# Nanobody design against the exodeoxyribonuclease 7 small subunit

The target is the exodeoxyribonuclease 7 small subunit from Alphaproteobacteria.

Target sequence: MTDLGTIEEMSFEQAMAELEKTVNRLESGDTPLDESIRLFEYGSRLKKRCEFTLKAAQEKIEKITLDANGVPEGVEEAPF

Starting nanobody, numbered sequentially: EVQLVESGGGLVQAGGSLRLSCVASGIDFGNDRVAWYRQPPGNERDWVATILDKTPVDADSVKGRFTVSRDNAKNTLYLQMNSLEPEDTATYYCWDDEGQIWGQGTLVTVSS

Folding the sequences together gives this model.
């Protein structure tokens, strides 16, 4: 597979590093308006990617917990 | 010791094409964010295009006409400019965000 990565192919760590670079450029104070708009759009997509990969990791942890116990935590804690 | 050197500018007729190059020395471009800006005569410097890690982005004024690319083996940033208009006349500058440095600029003059 080539290095033709998209945001959709980034790991959490890759997306977070790219987001940090994007925020740093936006905070420099001398970024032209046109460029700032594109960076903000790019940063928004990176944030969503970070959230997606974090949620996926949380789901894996939750699945491991279910496999170890055999019973979903939410089912055990019926809120009545 | 870190230096960016632009080349490829010149005089071209409207509708023509030019390819600008920016060679880095003292650092590798690698994954650095690199960009082209331009300064029309008597005006402020405008953004043209940037390579974010793996994604190029460009200004509306050049969308569809200019293509930015990078060749890490040659440590070189390129700007392919097509369908040039007199309004594209400017000194074009290369920028490396990691190094926080500018090149010296290369003049592009588009005649009508």
């Amino acid at each position: 597979m080539t290095d033709l990565g998209t945001i959709e192919e980034m790991s959490f760590e890759q997306a977070m590093a790219e987001l940090e670079k994007t925020v740093n450029r936006l905070e420099s104070g001398d970024t032209p308006l046109d460029e700032s708009i594109r960076l903000f759009e790019y940063g928004s997509r990176l944030k969503k990617r970070c959230e997606f990969t974090l949620k996926a990791a949380q789901e894996k942890i939750e699945k491991i917990t279910l496999d170890a116990n055999g019973v979903p935590e939410g089912v055990e804690e019926a809120p009545f | 010791e870190v230096q960016l050197v632009e080349s490829g500018g010149g005089l071209v007729q409207a509708g023509g094409s030019l390819r600008l190059s920016c060679v880095a020395s003292g650092i590798d471009f690698g994954n650095d964010r690199v960009a082209w800006y331009r300064q029309p005569p008597g005006n402020e410097r405008d953004w043209v295009a940037t390579i974010l890690d793996k994604t190029p982005v460009d200004a509306d004024s050049v969308k569809g006409r200019f293509t930015v690319s990078r060749d890490n083996a040659k440590n070189t940033l390129y700007l392919q400019m097509n369908s040039l208009e007199p309004e594209d006349t400017a000194t074009y500058y290369c920028w490396d965000d990691e190094g926080q440095i500018w090149g010296q600029g290369t003049l592009v003059t588009v005649s009508s």

The structures and binding effects described here are computed predictions, not measurements.

## CDR2 and its surroundings

In round 1, our model suggests that T50V+D53E hinders recognition of the target relative to the parent, the best design so far. In the parent, binder T50 only grazes target E35, and binder D53 lies near the like-charged target E18. The variant has no reliable placement on the target. Glutamate keeps the potentially repulsive charge, while valine removes a hydroxyl, and either could be responsible.

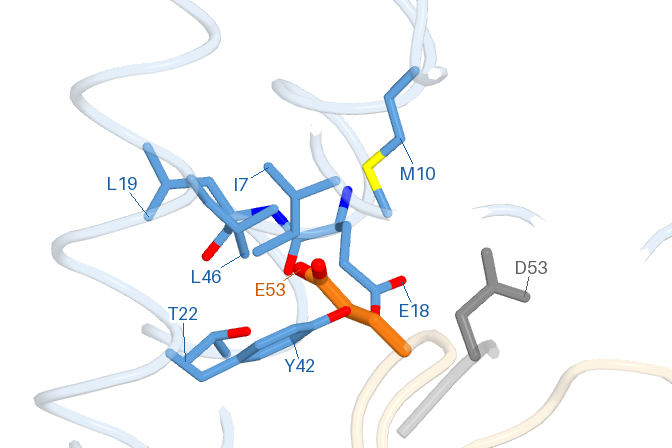
D53E overlaid on the parent's pose near target E18 and Y42, with the old side chain gray, the new one orange and target residues blue. The close-ups each come from a single predicted structure, whose polar contacts are dashed; only those that persist from model to model count as bonds in the text.

Round 2 tests K54Y+D97N, which probably leaves the binder holding the target less tightly. Binder K54 rests against target G5, and D97, in CDR3, just reaches target R25. No dependable complex emerges after the change. A bulky ring may fit poorly against the target's loop, or neutralizing D97 may remove a weak attraction to the arginine.

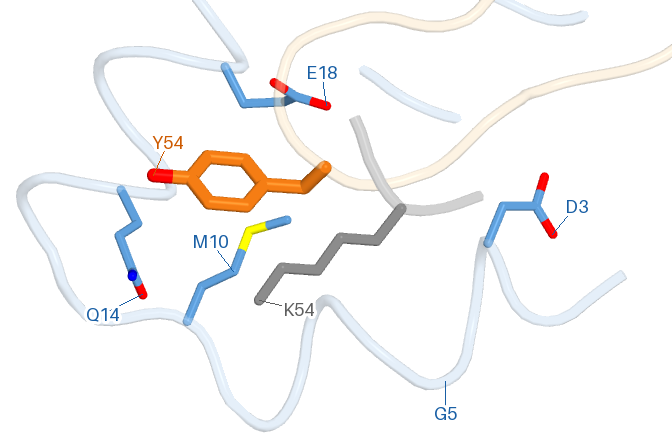
K54Y with target D3, G5, M10, Q14 and E18.

Against the parent, T50V+L52E likely loses on binding in round 3. Binder L52 lies against target L39 and Y42, a hydrophobic helical surface. A carboxylate would be costly to bury there, which could explain why the variant finds no clear binding mode, although T50V may also contribute.

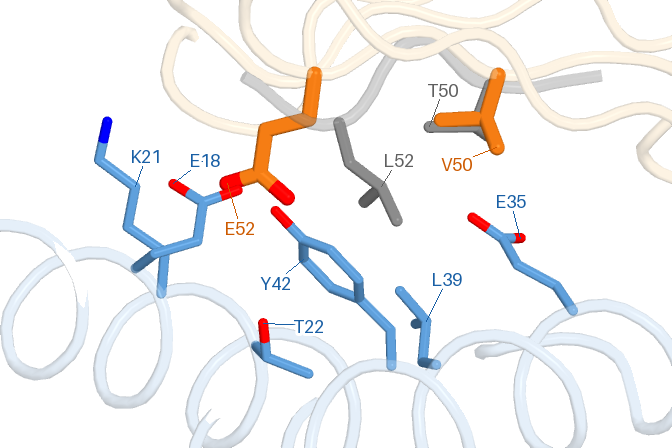
L52E and T50V overlaid on the parent's pose near target E35, L39 and Y42.

In round 4, the binder bearing L52V+D58R is predicted to underperform the parent. Valine shortens the side chain that meets target L39 and Y42. Arginine adds positive charge at binder position 58, whose backbone hydrogen-bonds to the positive target R38. Either change could account for the variant's uncertain placement.

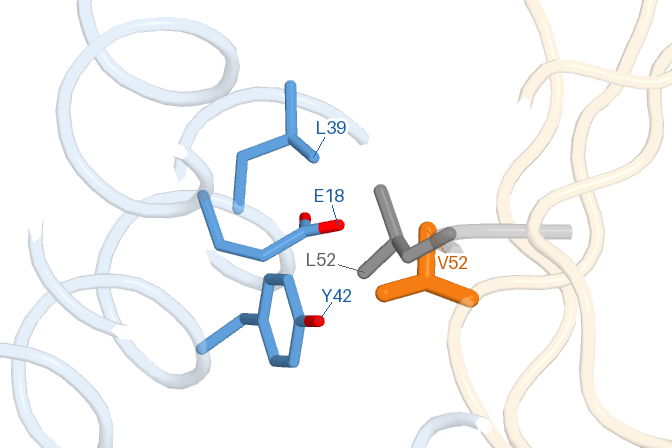
L52V with target E18, L39 and Y42.

In round 5, our model suggests that V57L weakens recognition. Binder V57 sits against target R38, and the leucine variant cannot be placed with confidence. The contacts do not explain why one extra carbon is unfavorable in this parent.

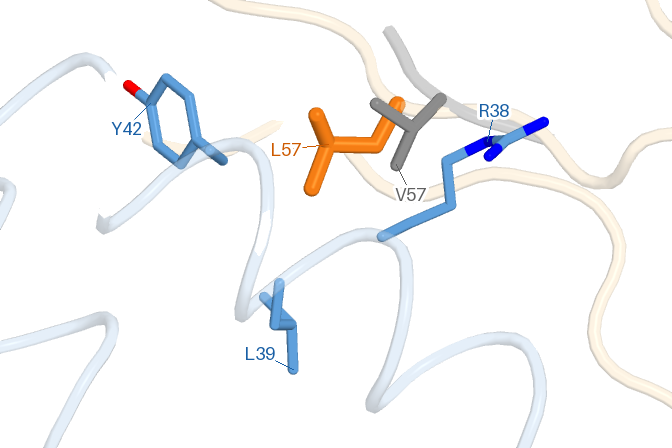
V57L with target R38, L39 and Y42.

Round 6 brings D53R, which probably leaves binding about as tight as before. The like-charge pairing with target E18 disappears, but the arginine only brushes target M10, Q14, E18 and Y42 and forms no salt bridge. Complementary charge alone appears insufficient here, and the parent is retained.

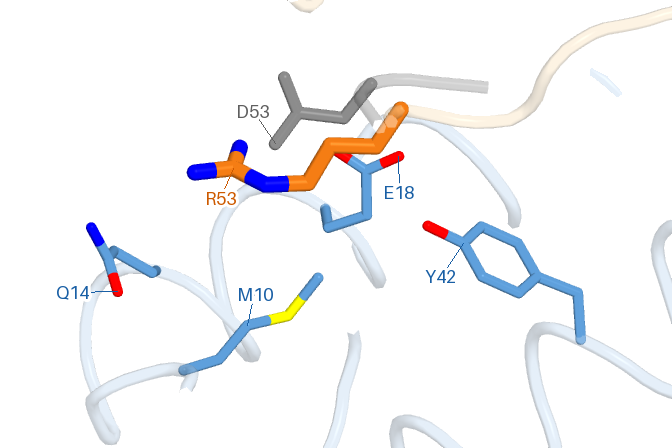
D53R with target M10, Q14, E18 and Y42.

Against the parent, D58Q likely wins on binding in round 7. Glutamine keeps the backbone hydrogen bond to target R38. Elsewhere, binder T55 gains contact with target D3, while binder V57 loses contact with target R38. The benefit may be indirect, perhaps a shift in CDR2 once the charge is removed. D58Q is carried forward.

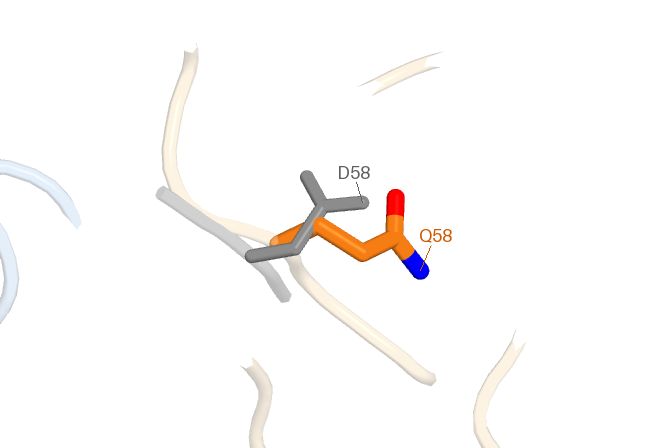
D58Q, with no target residue close enough to be drawn.

In round 8, the binder bearing D53G+D97S is expected to underperform this new parent. Binder D53 now lies against target M10 and E18, and D97 still skims target R25. Glycine removes both packing and a like charge, while serine removes a charge complementary to the arginine. The resulting complex is poorly defined, and the two effects cannot be separated.

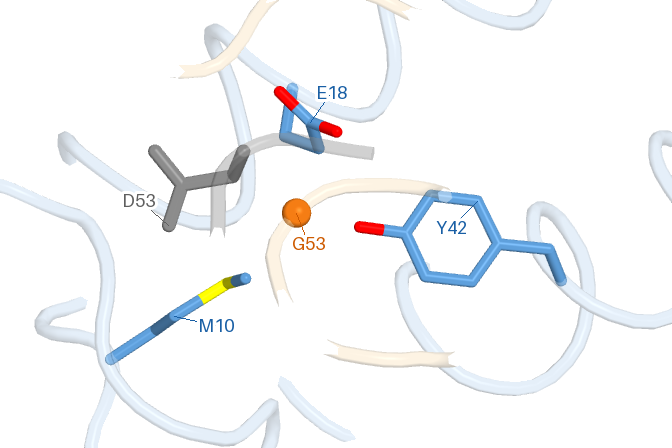
D53G with target M10, E18 and Y42.

## CDR1 and the target's E18–T22 helical face

In round 9, our model suggests that R33N severely hinders recognition. Binder R33 forms a salt bridge with target E18, hydrogen-bonds to the E18 backbone and to target T22, and packs against target K21 and T22. Asparagine is short and neutral, so it probably cannot reproduce this network, and the variant lacks a credible binding mode. This single mutation points to R33 as an anchor.

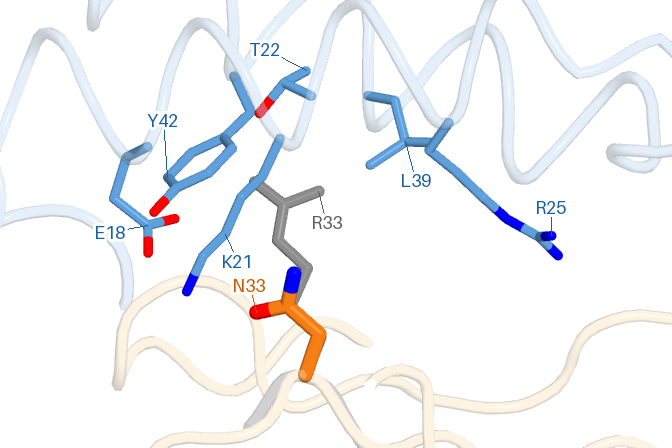
R33N overlaid on the parent's pose near target E18, K21 and T22.

## CDR2 between the target's N-terminal loop and Y42

Round 10 combines D53G+V57L, which probably makes the binder hold the target far more tightly. Binder G53 gives up the aspartate's contacts with target M10 and E18, including the like-charge pairing, and lightly touches target L4 and G5. Binder L57 meets target R38, L39 and Y42, where the valine had no steady contact.

Other contacts shift too. Binder N31 now hydrogen-bonds to the backbones of target T2 and L4 and rests against target D3. In the binder's framework, Y37 stops packing against target P32 and E35, and W47 leaves P32.

Glycine may make room for the target's N-terminal loop while leucine covers the helix. Each mutation appeared earlier in a variant predicted to be weaker, so their value seems to depend on context, and neither can take sole credit. Both are carried forward.

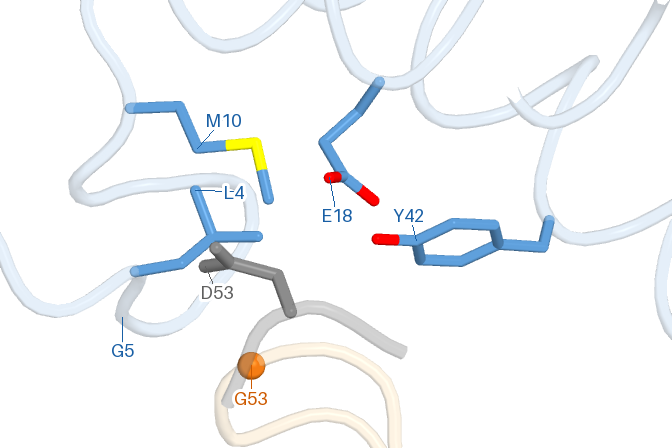
D53G with target L4, G5, M10, E18 and Y42.

Against this parent, G53S+A59T likely loses heavily on binding in round 11. Binder G53 lies near target L4 and G5, and binder A59 just reaches target D34. Both mutations enlarge small residues, and the variant has no reliable placement. Crowding or the loss of glycine's backbone freedom could be responsible.

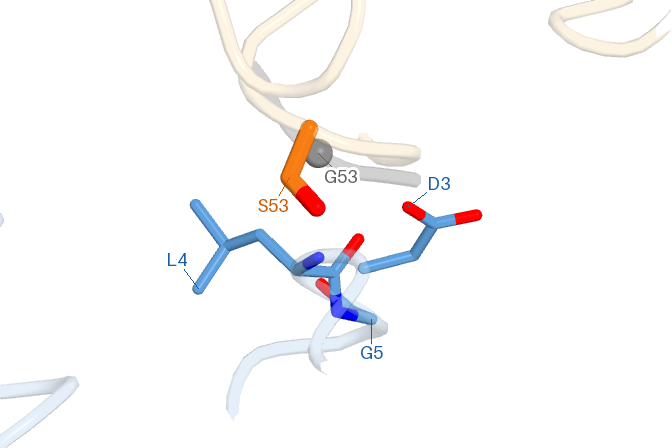
G53S overlaid on the parent's pose near target D3, L4 and G5.

In round 12, the binder bearing K54N is predicted to fall far short of the parent. Binder K54 shares a backbone-to-backbone hydrogen bond with target G5 and rests against target G5 and T6. Asparagine could in principle keep that bond, yet no convincing complex results. It may favor a different turn geometry, but the contacts do not establish a cause.

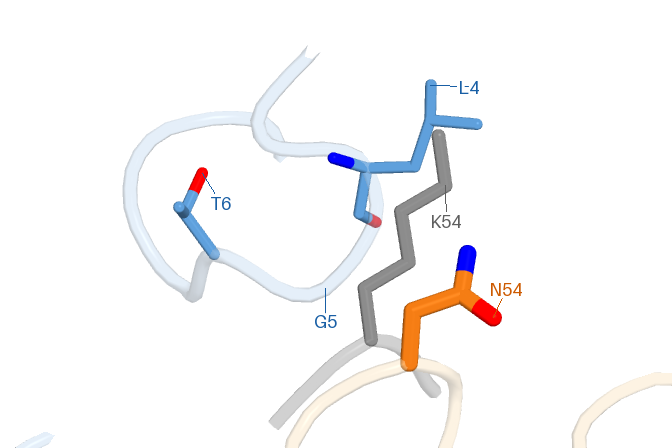
K54N with target L4, G5 and T6.

In round 13, our model suggests that L52I+L57D greatly impairs recognition. Binder L52 contacts target Y42, and L57 spans target R38, L39 and Y42. The variant's position is unresolved. Isoleucine preserves hydrophobic character, so the likelier culprit is aspartate, which puts a charge against a largely nonpolar patch, even with R38 nearby.

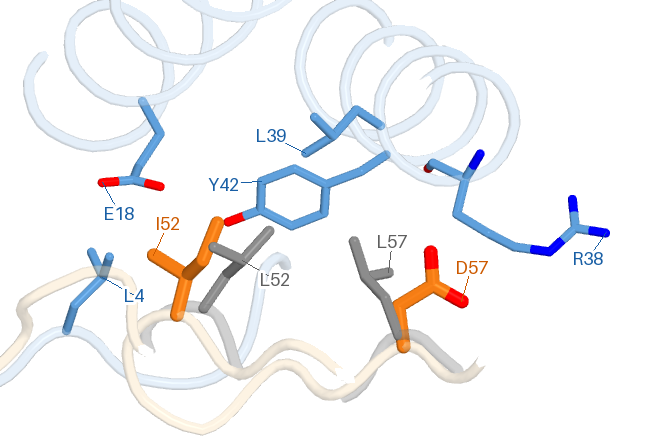
L57D and L52I overlaid on the parent's pose near target R38, L39 and Y42.

Round 14 introduces T50W+L52P, which probably loosens binding greatly. Tryptophan adds considerable bulk where binder T50 grazes target E35. Proline replaces the leucine facing target Y42 and constrains the backbone. Either could distort CDR2, consistent with the absence of a well-defined complex.

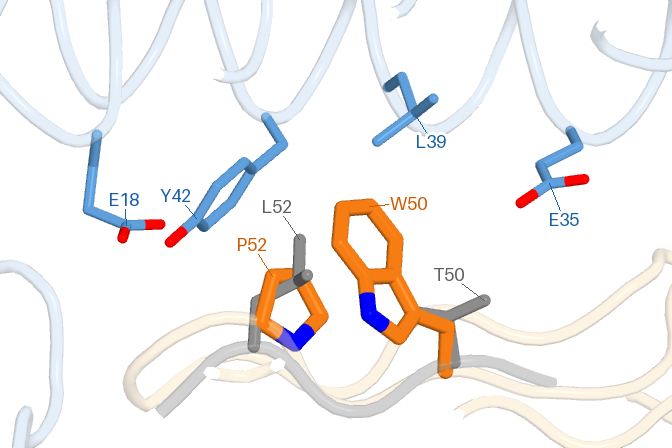
L52P and T50W overlaid on the parent's pose near target E35, L39 and Y42.

## CDR1 and CDR2 against the target's helices and loop

Against the parent, R33Y+L57Q likely loses by a wide margin on binding in round 15. Tyrosine cannot reproduce binder R33's salt bridge to target E18, and glutamine brings a polar amide to target L39 and Y42. The variant cannot be placed reliably. Two contact sites change together, so the share of each is unknown.

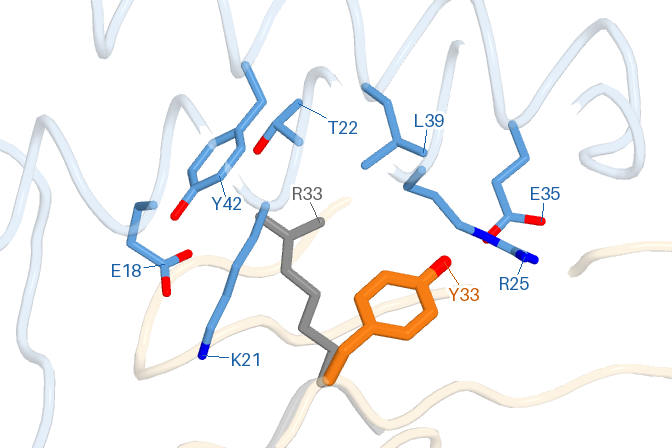
R33Y overlaid on the parent's pose near target E18, K21 and T22.

In round 16, the binder bearing L52I+K54S is predicted to outperform the parent. Binder I52 still meets target Y42. Binder S54 keeps the backbone hydrogen bond to target G5 and the packing against G5 and T6. These unchanged contacts do not explain the gain, though they suggest that neither lysine's length nor its charge is required. Isoleucine's tolerance here also supports suspecting L57D in round 13. Both mutations are carried forward.

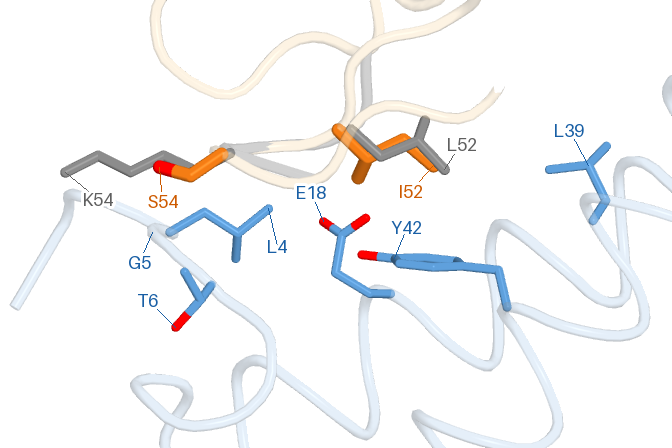
K54S and L52I with target G5, T6, L39 and Y42.

In round 17, our model suggests that L57V+D97S strongly hinders recognition. In this parent, binder L57 lies against target Y42, and D97 lightly touches target R25. No trustworthy complex is obtained. Valine may be too short to reach the tyrosine, but D97S also appeared in round 8's weaker variant and could contribute.

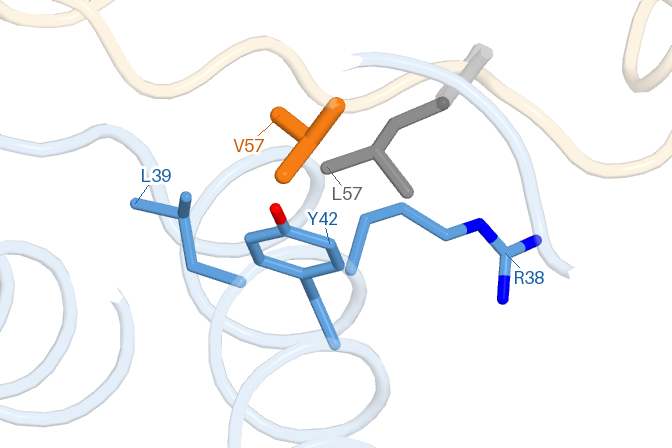
L57V with target R38, L39 and Y42.

## The interface as a whole

The best design carries L52I+D53G+K54S+V57L+D58Q. It is predicted to bind far better than the starting nanobody, with moderate confidence in the modelled interface.

Final sequence: EVQLVESGGGLVQAGGSLRLSCVASGIDFGNDRVAWYRQPPGNERDWVATIIGSTPLQADSVKGRFTVSRDNAKNTLYLQMNSLEPEDTATYYCWDDEGQIWGQGTLVTVSS

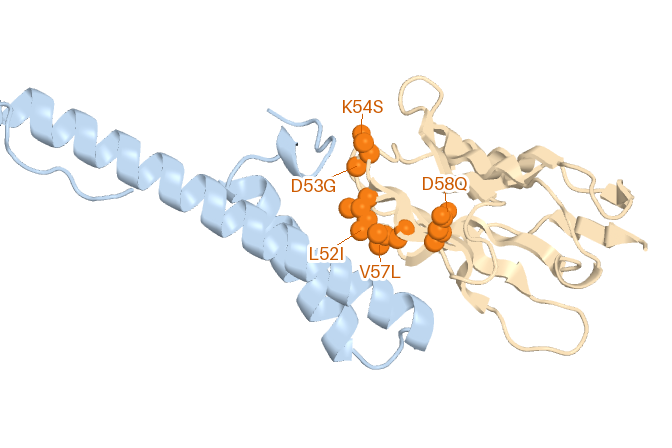
The final complex, with the target pale blue, the binder pale orange and side chains that differ from the start shown as orange spheres.

On the target's helices, the predictions favor a long, positive side chain at binder position 33, where arginine engages target E18, K21 and T22. They also favor aliphatic side chains against target Y42, supplied by binder I52 and L57, with T55 alongside.

Along the target's N-terminal loop, the favored contacts are hydrogen bonds to the backbone: binder N31 to target T2 and L4, and the binder S54 backbone to target G5. Glycine is preferred at binder position 53 when paired with L57. Glutamine is favored over aspartate at binder position 58, although it has no clear target contact in the final model.

The binder's framework completes the site. Y37 hydrogen-bonds to target R25 and E35, W47 lies against target D34, E35 and R38, and D60 forms a salt bridge with target R38. These three were never mutated, so their importance is inferred from contacts alone.

The predictions argue most directly against asparagine at binder positions 33 and 54. Evidence from paired mutations also discourages charged or polar residues at 52 and 57, proline at 52, replacing T50, enlarging G53 or A59, and removing the charge of D97.